Client: The target is a LexA family transcriptional regulator from Flammeovirga.

Target sequence: MIISRIKKFLDENNISISAFEKTIGTANGTIRNALKNKTEISSKYLSLISVHYPELDFNWLVTGEGKMIRDSKKPVMTMELEAPVYKYKPDSLATIPLVSTEAIAGFGNLKFSINEKDVLKNYSIPEFAGVSFLIRVKGDSMHPKYTSGDIVGGKKIENSNFIQWGKPYIIATQEQGILIKYLYPSDQEDSLKAVSENEKYPAFDIPKSEITGLAIIRGVIRFE

Starting minibinder: MESILRQVRRMAERQRAKGLTEENVEMLKFHRWLIITSDMSKVPEGERPELLRRVREILREIYPEEIGEENYRFFRERMFSYVAYLEEKAGQ

Here is the predicted structure of the unmutated complex.
Amino acid sequence: MIISRIKKFLDENNISISAFEKTIGTANGTIRNALKNKTEISSKYLSLISVHYPELDFNWLVTGEGKMIRDSKKPVMTMELEAPVYKYKPDSLATIPLVSTEAIAGFGNLKFSINEKDVLKNYSIPEFAGVSFLIRVKGDSMHPKYTSGDIVGGKKIENSNFIQWGKPYIIATQEQGILIKYLYPSDQEDSLKAVSENEKYPAFDIPKSEITGLAIIRGVIRFE
Amino acid sequence: MESILRQVRRMAERQRAKGLTEENVEMLKFHRWLIITSDMSKVPEGERPELLRRVREILREIYPEEIGEENYRFFRERMFSYVAYLEEKAGQ
Repeated sequence: MIISRIKKFLDENNISISAFEKTIGTANGTIRNALKNKTEISSKYLSLISVHYPELDFNWLVTGEGKMIRDSKKPVMTMELEAPVYKYKPDSLATIPLVSTEAIAGFGNLKFSINEKDVLKNYSIPEFAGVSFLIRVKGDSMHPKYTSGDIVGGKKIENSNFIQWGKPYIIATQEQGILIKYLYPSDQEDSLKAVSENEKYPAFDIPKSEITGLAIIRGVIRFE
Repeated sequence: MESILRQVRRMAERQRAKGLTEENVEMLKFHRWLIITSDMSKVPEGERPELLRRVREILREIYPEEIGEENYRFFRERMFSYVAYLEEKAGQ
């Protein structure tokens, strides 16, 4: 029975029935009562199980054949591999908001959004597909690469999957506002190395805990 | 692997010390991602699924109720999709 194989999975992975019910979002006692009464669960709950326990081989769960745990080398085909957890992708014709740096404080928060009232201007730039926002450069720490008054477009890093070392980033911080720096690995385990283009500004380590948002710069708009 | 796990544990402990608000929990998700993506290249490809499982265990041990079921669900979906993406890119 499927319910018996669920019990075997829970026991072998040291998962309590209560924790399992909580994880898949079922009412308290639903799985416990099915086990007690030796009844099967509806296909609705099988769907919930597959979402929350992708390591569980569903062919084994349904049929009892094969291995309990999926081969870790098989991809989980739940989403496009390049897609983040959010459900919206801007298309290449979407508008991109120019905002003040205050509007993007903490933009790494997964529920972050830009208020329409904080949008200074909208740009439509096909080459900036996936760019999340535009900001004006303030200061000269990236001079001559970026000059004060330039507009830079950032793509939120969690949406693009990887840190690309040696690239310029828009960095939201807890205590230093919004920075624009190159990022490198740091000798300090808990930090990244921030490097300015302008040699007047020394490189420094920034603790990962200080970073509240990270966006790779995809391009610059400069007016003569 | 052990460096990433140490960083995740320290980060979770710092977030707990700041108080457990929805905002702090949401930033934990970002910092977990930041730690993993910045150091994933140091983890042998075959060990990456186990790393993600152990990260989950640490977070459940430290913040079982504060993470909540919705956050736990997003953590699994993101991590497994992200691992699959990394495996595909590394298989080049």

Consultant: All structures and binding effects here are computed estimates, with no experimental test behind them.

Client: What happens with isoleucine in place of the binder's Leu86?

Consultant: Leu86, in helix 4, has no lasting contact with the target. Predicted affinity stays about level. The binder shifts, but isoleucine makes no steady contact either, so the starting design remains the template.

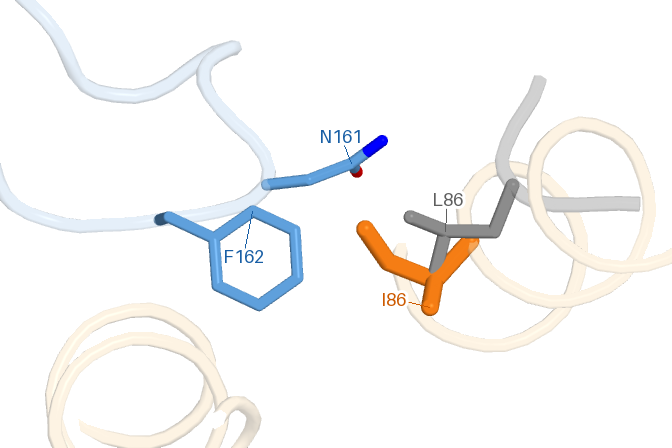
Isoleucine in place of Leu86 near target Asn161 and Phe162, with the old side chain gray, the new one orange and target residues blue. The close-ups each come from a single predicted structure, whose polar contacts are dashed; only those that persist from model to model count as bonds in the text.

Client: And tyrosine in place of Phe30?

Consultant: This helix 2 ring rests against target Gly108 and the stretch from Ile211 to Leu214. The mutant is expected to be a much weaker binder, with no reliable placement on the target. The added hydroxyl may be hard to accommodate in this template's arrangement.

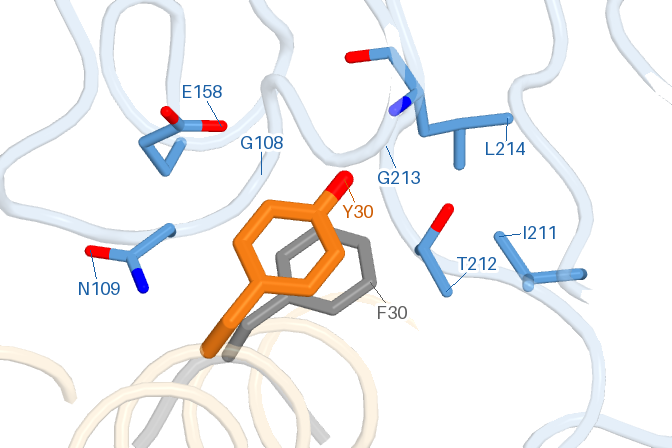
Tyrosine in place of Phe30, overlaid on the earlier pose beside target Gly108 and Ile211 to Leu214.

Client: What about glutamate in place of Pro49?

Consultant: Pro49, in helix 3, makes no steady target contact. The mutant is predicted to bind about as tightly. Helix 2 contacts rearrange somewhat, but the glutamate stays off the interface, which probably explains the tolerance.

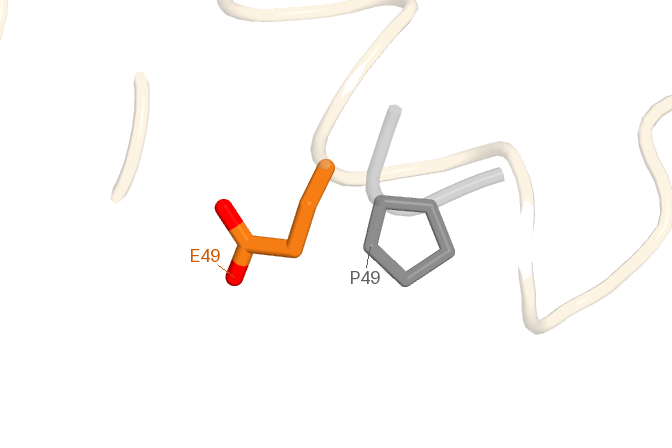
Glutamate in place of Pro49, with the old binder overlaid on the new pose and no target residue nearby.

Client: Suppose that same glutamate comes with asparagine in place of Thr37?

Consultant: Thr37, in helix 2, touches target Ile163, while Pro49 has no partner. The pair is predicted to destabilize the complex severely, and no dependable pose emerges. Since Glu49 alone changes little, asparagine is the likely cause. Short and polar, it may offer Ile163 too little nonpolar surface.

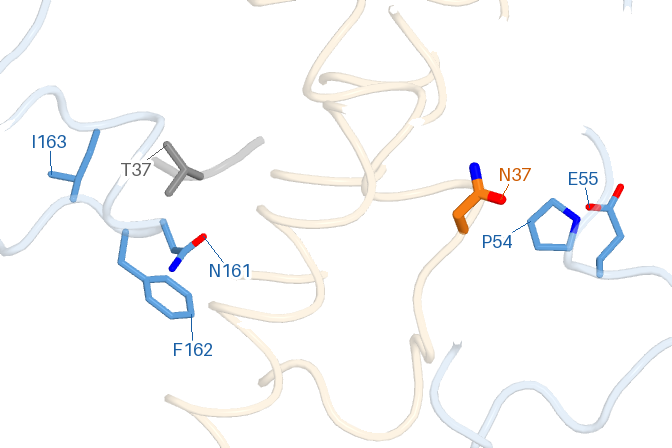
Asparagine in place of Thr37, overlaid on the earlier pose near target Asn161, Phe162 and Ile163.

Client: How about aspartate in place of Pro49, plus isoleucine in place of Phe80?

Consultant: Neither Pro49 nor Phe80, in helix 4, regularly touches the target. Expected affinity is essentially unchanged. The new residues also stay clear of it, although the binder moves and helix 2 loses contacts with target Asn109 to Lys111.

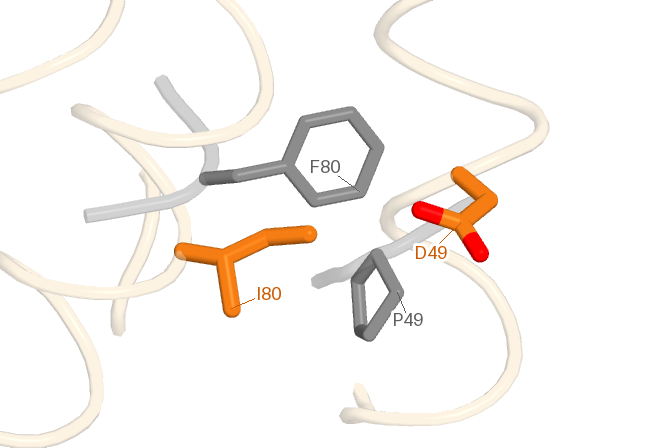
Aspartate in place of Pro49 and isoleucine in place of Phe80, with the old binder overlaid on the new pose and no target residue nearby.

Client: What does lysine in place of Arg6 do?

Consultant: Arg6, in helix 1, forms a salt bridge with target Glu189. Predicted affinity decreases. The pose shifts and lysine finds no steady partner, suggesting that arginine's reach and broad charged tip matter beyond charge alone.

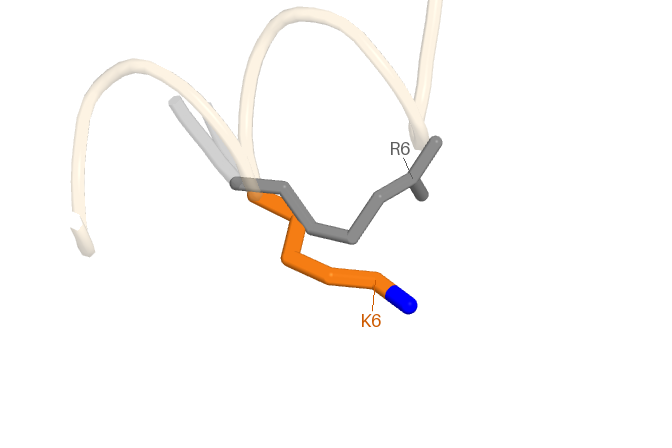
Lysine in place of Arg6, with the old binder overlaid on the new pose and no target residue close enough to draw.

Client: And glutamine in place of Thr37?

Consultant: Threonine there lies against target Ile163. This mutant is expected to be a stronger binder and becomes the template. Glutamine keeps that contact, while a shift brings binder Gln7 to target Asp190 and binder Arg32 to target Glu80. Compared with asparagine, its extra methylene may reach Ile163 better, and it suits a helix better than either shorter residue.

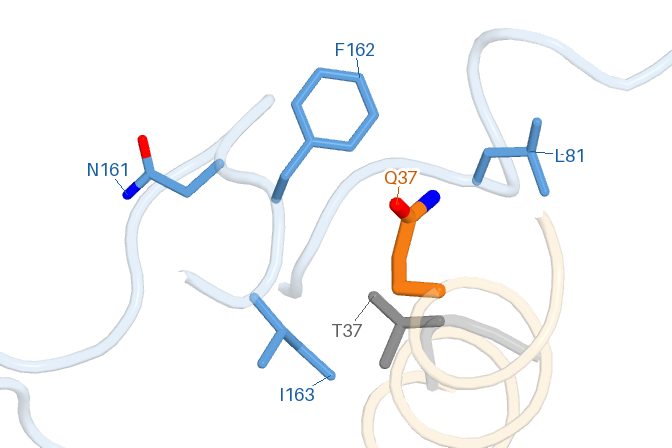
Glutamine in place of Thr37 near target Leu81, Asn161, Phe162 and Ile163.

Client: What about phenylalanine in place of Glu77?

Consultant: In the new template, this helix 4 glutamate only grazes target Lys44 and Ser47. The mutation is expected to reduce affinity sharply. The ring meets target Phe58 and Met77, and the binder moves, losing contacts with target Glu80, Leu81 and Ala83. The new hydrophobic contact may favor a poorer overall arrangement.

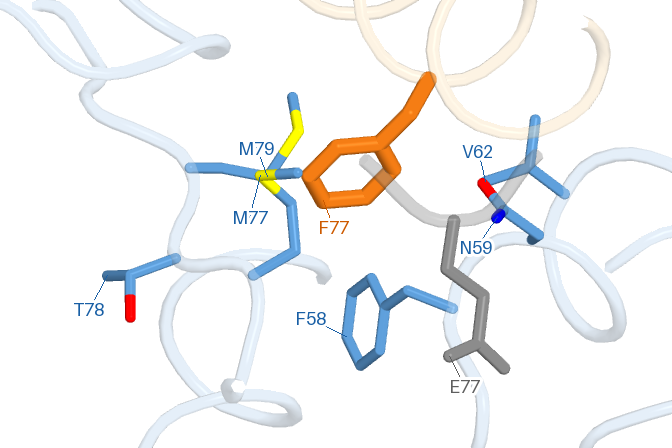
Phenylalanine in place of Glu77 near target Phe58 and Met77, with the old binder overlaid on the new pose.

Client: And leucine in place of Glu23?

Consultant: Glu23, in helix 2, sits against target Lys111. The mutant is predicted to bind far more weakly, and its position on the target is uncertain. Removing a negative charge beside that lysine is a plausible cause.

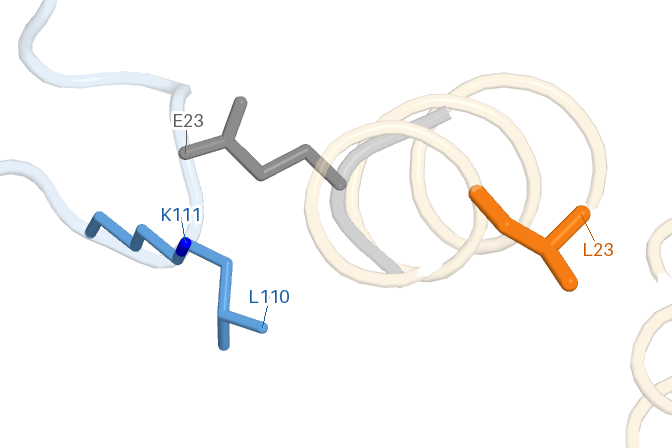
Leucine in place of Glu23, overlaid on the earlier pose beside target Leu110 and Lys111.

Client: How does glutamate in place of Gln7 fare?

Consultant: Gln7, in helix 1, touches target Glu189 and Asp190 and hydrogen-bonds to Lys208 and the Glu189 backbone. Predicted affinity decreases steeply. Glutamate forms a salt bridge with Lys208 but loses the backbone bond. It cannot donate hydrogen bonds as the amide does, and the neighboring acids probably repel it.

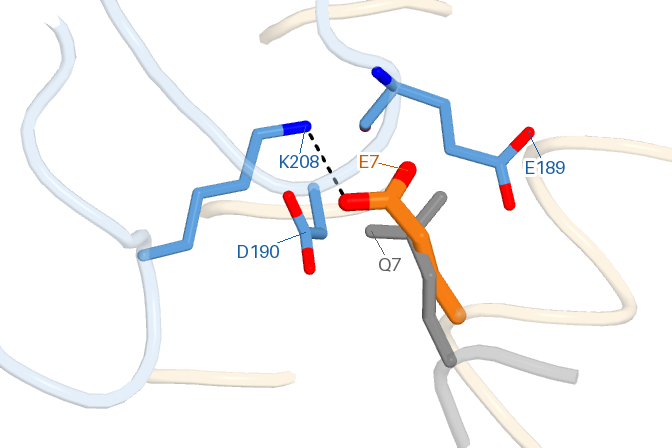
Glutamate in place of Gln7 among target Glu189, Asp190 and Lys208.

Client: What about leucine in place of Arg32, together with alanine in place of Gly68?

Consultant: Arg32, in helix 2, makes a salt bridge and a backbone hydrogen bond with target Glu80. Gly68, in helix 4, has no steady partner. Together the mutations are predicted to stabilize the complex greatly, and both enter the template. Neither new residue holds a target contact. The binder lets go of target Glu80, Leu81 and Ala83, while its Met11 reaches target Lys208. Losing arginine might free it to settle better, and alanine might steady the helix, but their contributions cannot be separated.

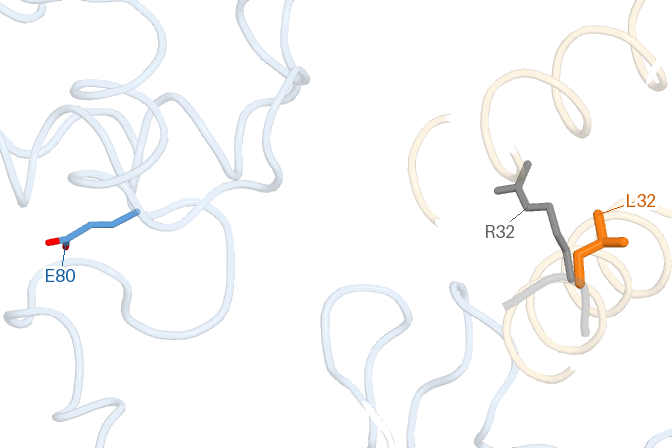
Leucine in place of Arg32, shown with target Glu80.

Client: And arginine in place of Gln7?

Consultant: The glutamine still links target Lys208 and the Glu189 backbone. This mutant is expected to be a far weaker binder. Arginine pairs with Glu189 but brings positive charge close to Lys208, and binder Ser3 and Arg10 lose their bonds to Glu189. Either charge seems to meet a repelling neighbor here.

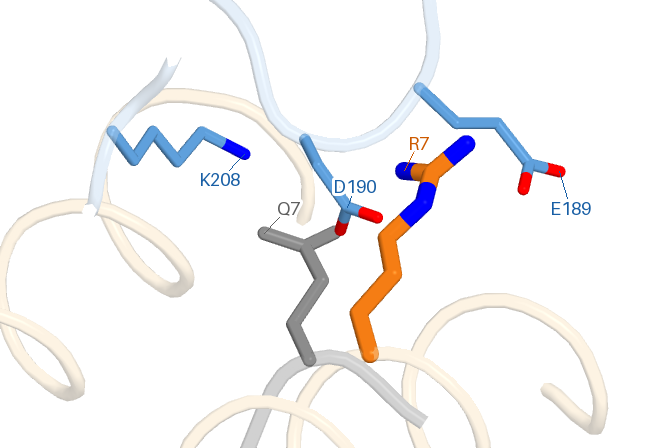
Arginine in place of Gln7 among target Glu189, Asp190 and Lys208.

Client: What happens with isoleucine in place of Leu34?

Consultant: Leu34, in helix 2, nestles against target Lys208 and Ile211. Predicted affinity hardly moves, so the template stands. Isoleucine keeps both contacts and adds Leu214, suggesting that either hydrophobic shape fits.

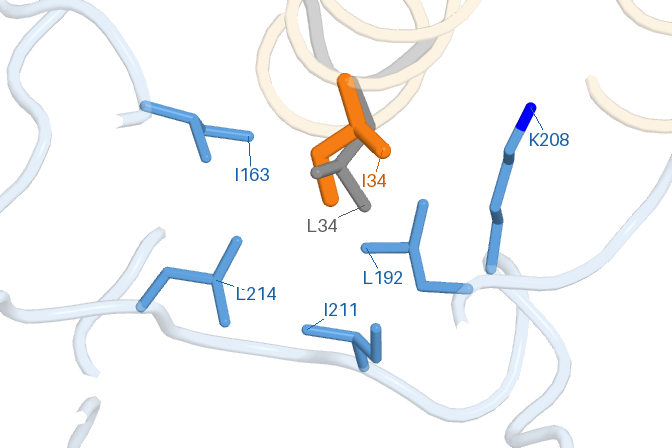
Isoleucine in place of Leu34 near target Lys208, Ile211 and Leu214.

Client: What does tyrosine in place of Phe30 do in this template?

Consultant: The ring now covers target Gly108 and Ile211 to Gly213. The mutant is expected to bind about equally well and is not carried forward. Tyrosine gives up Gly108 and Ile211 but hydrogen-bonds to the Leu214 backbone. Given the earlier steep predicted loss, tolerance probably depends on a pose that offers the hydroxyl a partner.

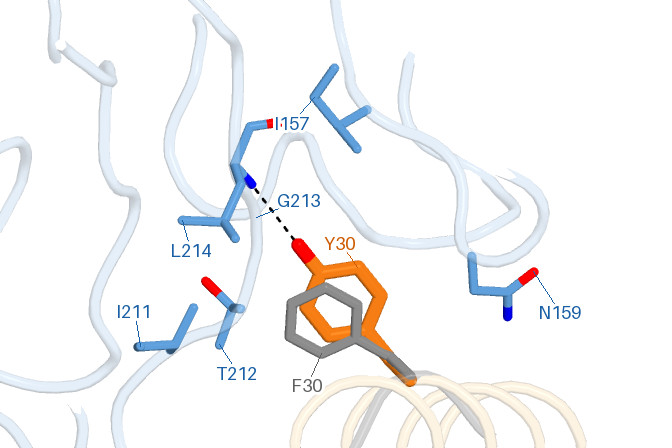
Tyrosine in place of Phe30 near target Ile211 to Leu214, with the old binder overlaid on the new pose.

Client: And leucine in place of Asn71?

Consultant: Asn71, in helix 4, has no regular target contact. The mutation is expected to enhance affinity and joins the template. Leucine also stays off the target, while binder Glu22 moves from target Lys111 to Leu110. The contacts don't explain the gain, though leucine may favor the helix.

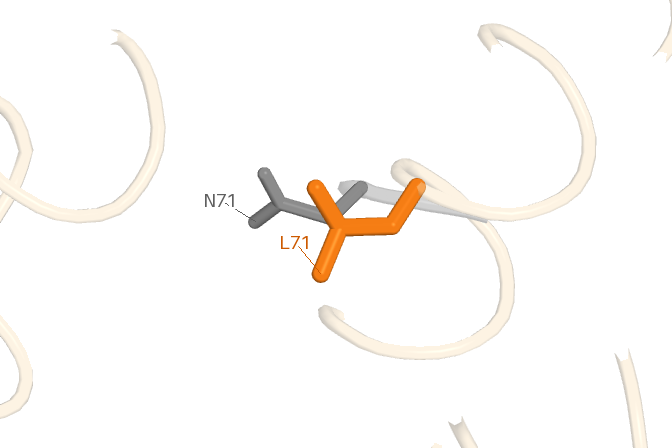
Leucine in place of Asn71, with no target residue nearby.

Client: What about tryptophan in place of Gln7?

Consultant: Gln7 retains its hydrogen bonds to target Lys208 and Glu189. The mutation is predicted to destabilize the complex markedly. Tryptophan touches only Asp190, and binder Ser3 and Arg10 lose their bonds to the acidic loop. Its bulk probably disrupts that network.

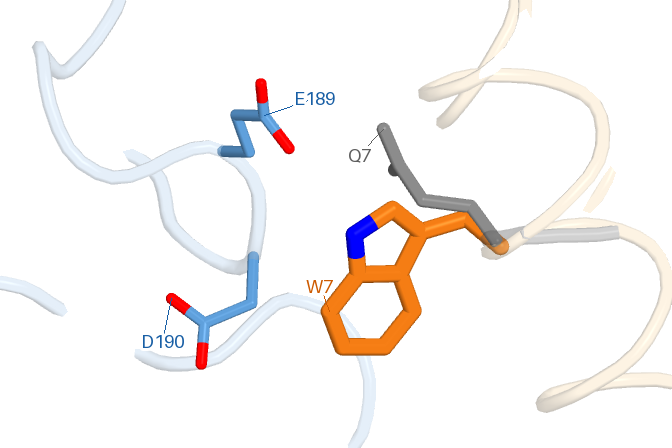
Tryptophan in place of Gln7 near target Glu189 and Asp190, with the old binder overlaid on the new pose.

Client: Which design comes out best overall?

Consultant: The template carrying Leu32, Gln37, Ala68 and Leu71. It is predicted to bind far more tightly than the starting design, with a confidently modeled interface.

Final sequence: MESILRQVRRMAERQRAKGLTEENVEMLKFHLWLIIQSDMSKVPEGERPELLRRVREILREIYPEEIAEELYRFFRERMFSYVAYLEEKAGQ

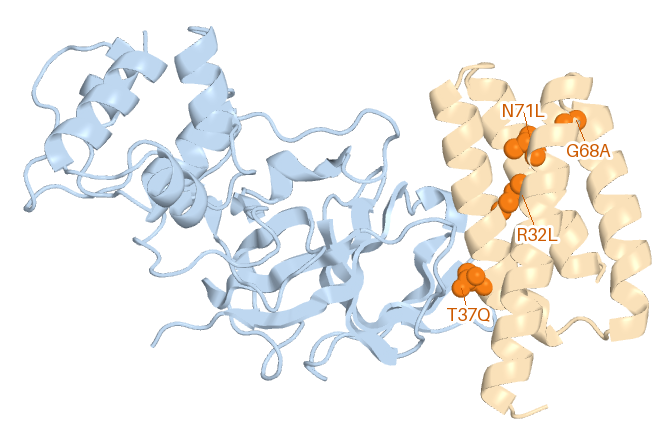
The final complex, with the target pale blue, the binder pale orange and side chains that differ from the start as orange spheres.

Client: So what does this target want from a binder?

Consultant: In helix 1, the predictions favor Arg6 and Arg10 facing the target's acidic Glu189 and Asp190 loop, and a neutral Gln7 linking that loop to Lys208. The binder's Ser38 and Asp39 also engage that lysine.

In helix 2, they favor an aromatic ring at 30 against target Ile211 to Gly213, leucine or isoleucine at 34, and glutamine at 37 beside target Phe162 and Ile163. Binder Trp33 lies along target Ile157 to Ile163, though no mutant probes it. Away from the interface, helix-friendly residues may help, and contact with target Glu80 appears dispensable.

At binder positions, they argue against charge or bulk at 7, lysine at 6, leucine for the acid at 23, phenylalanine at 77 and probably asparagine at 37. Tyrosine at 30 is risky without a partner for its hydroxyl.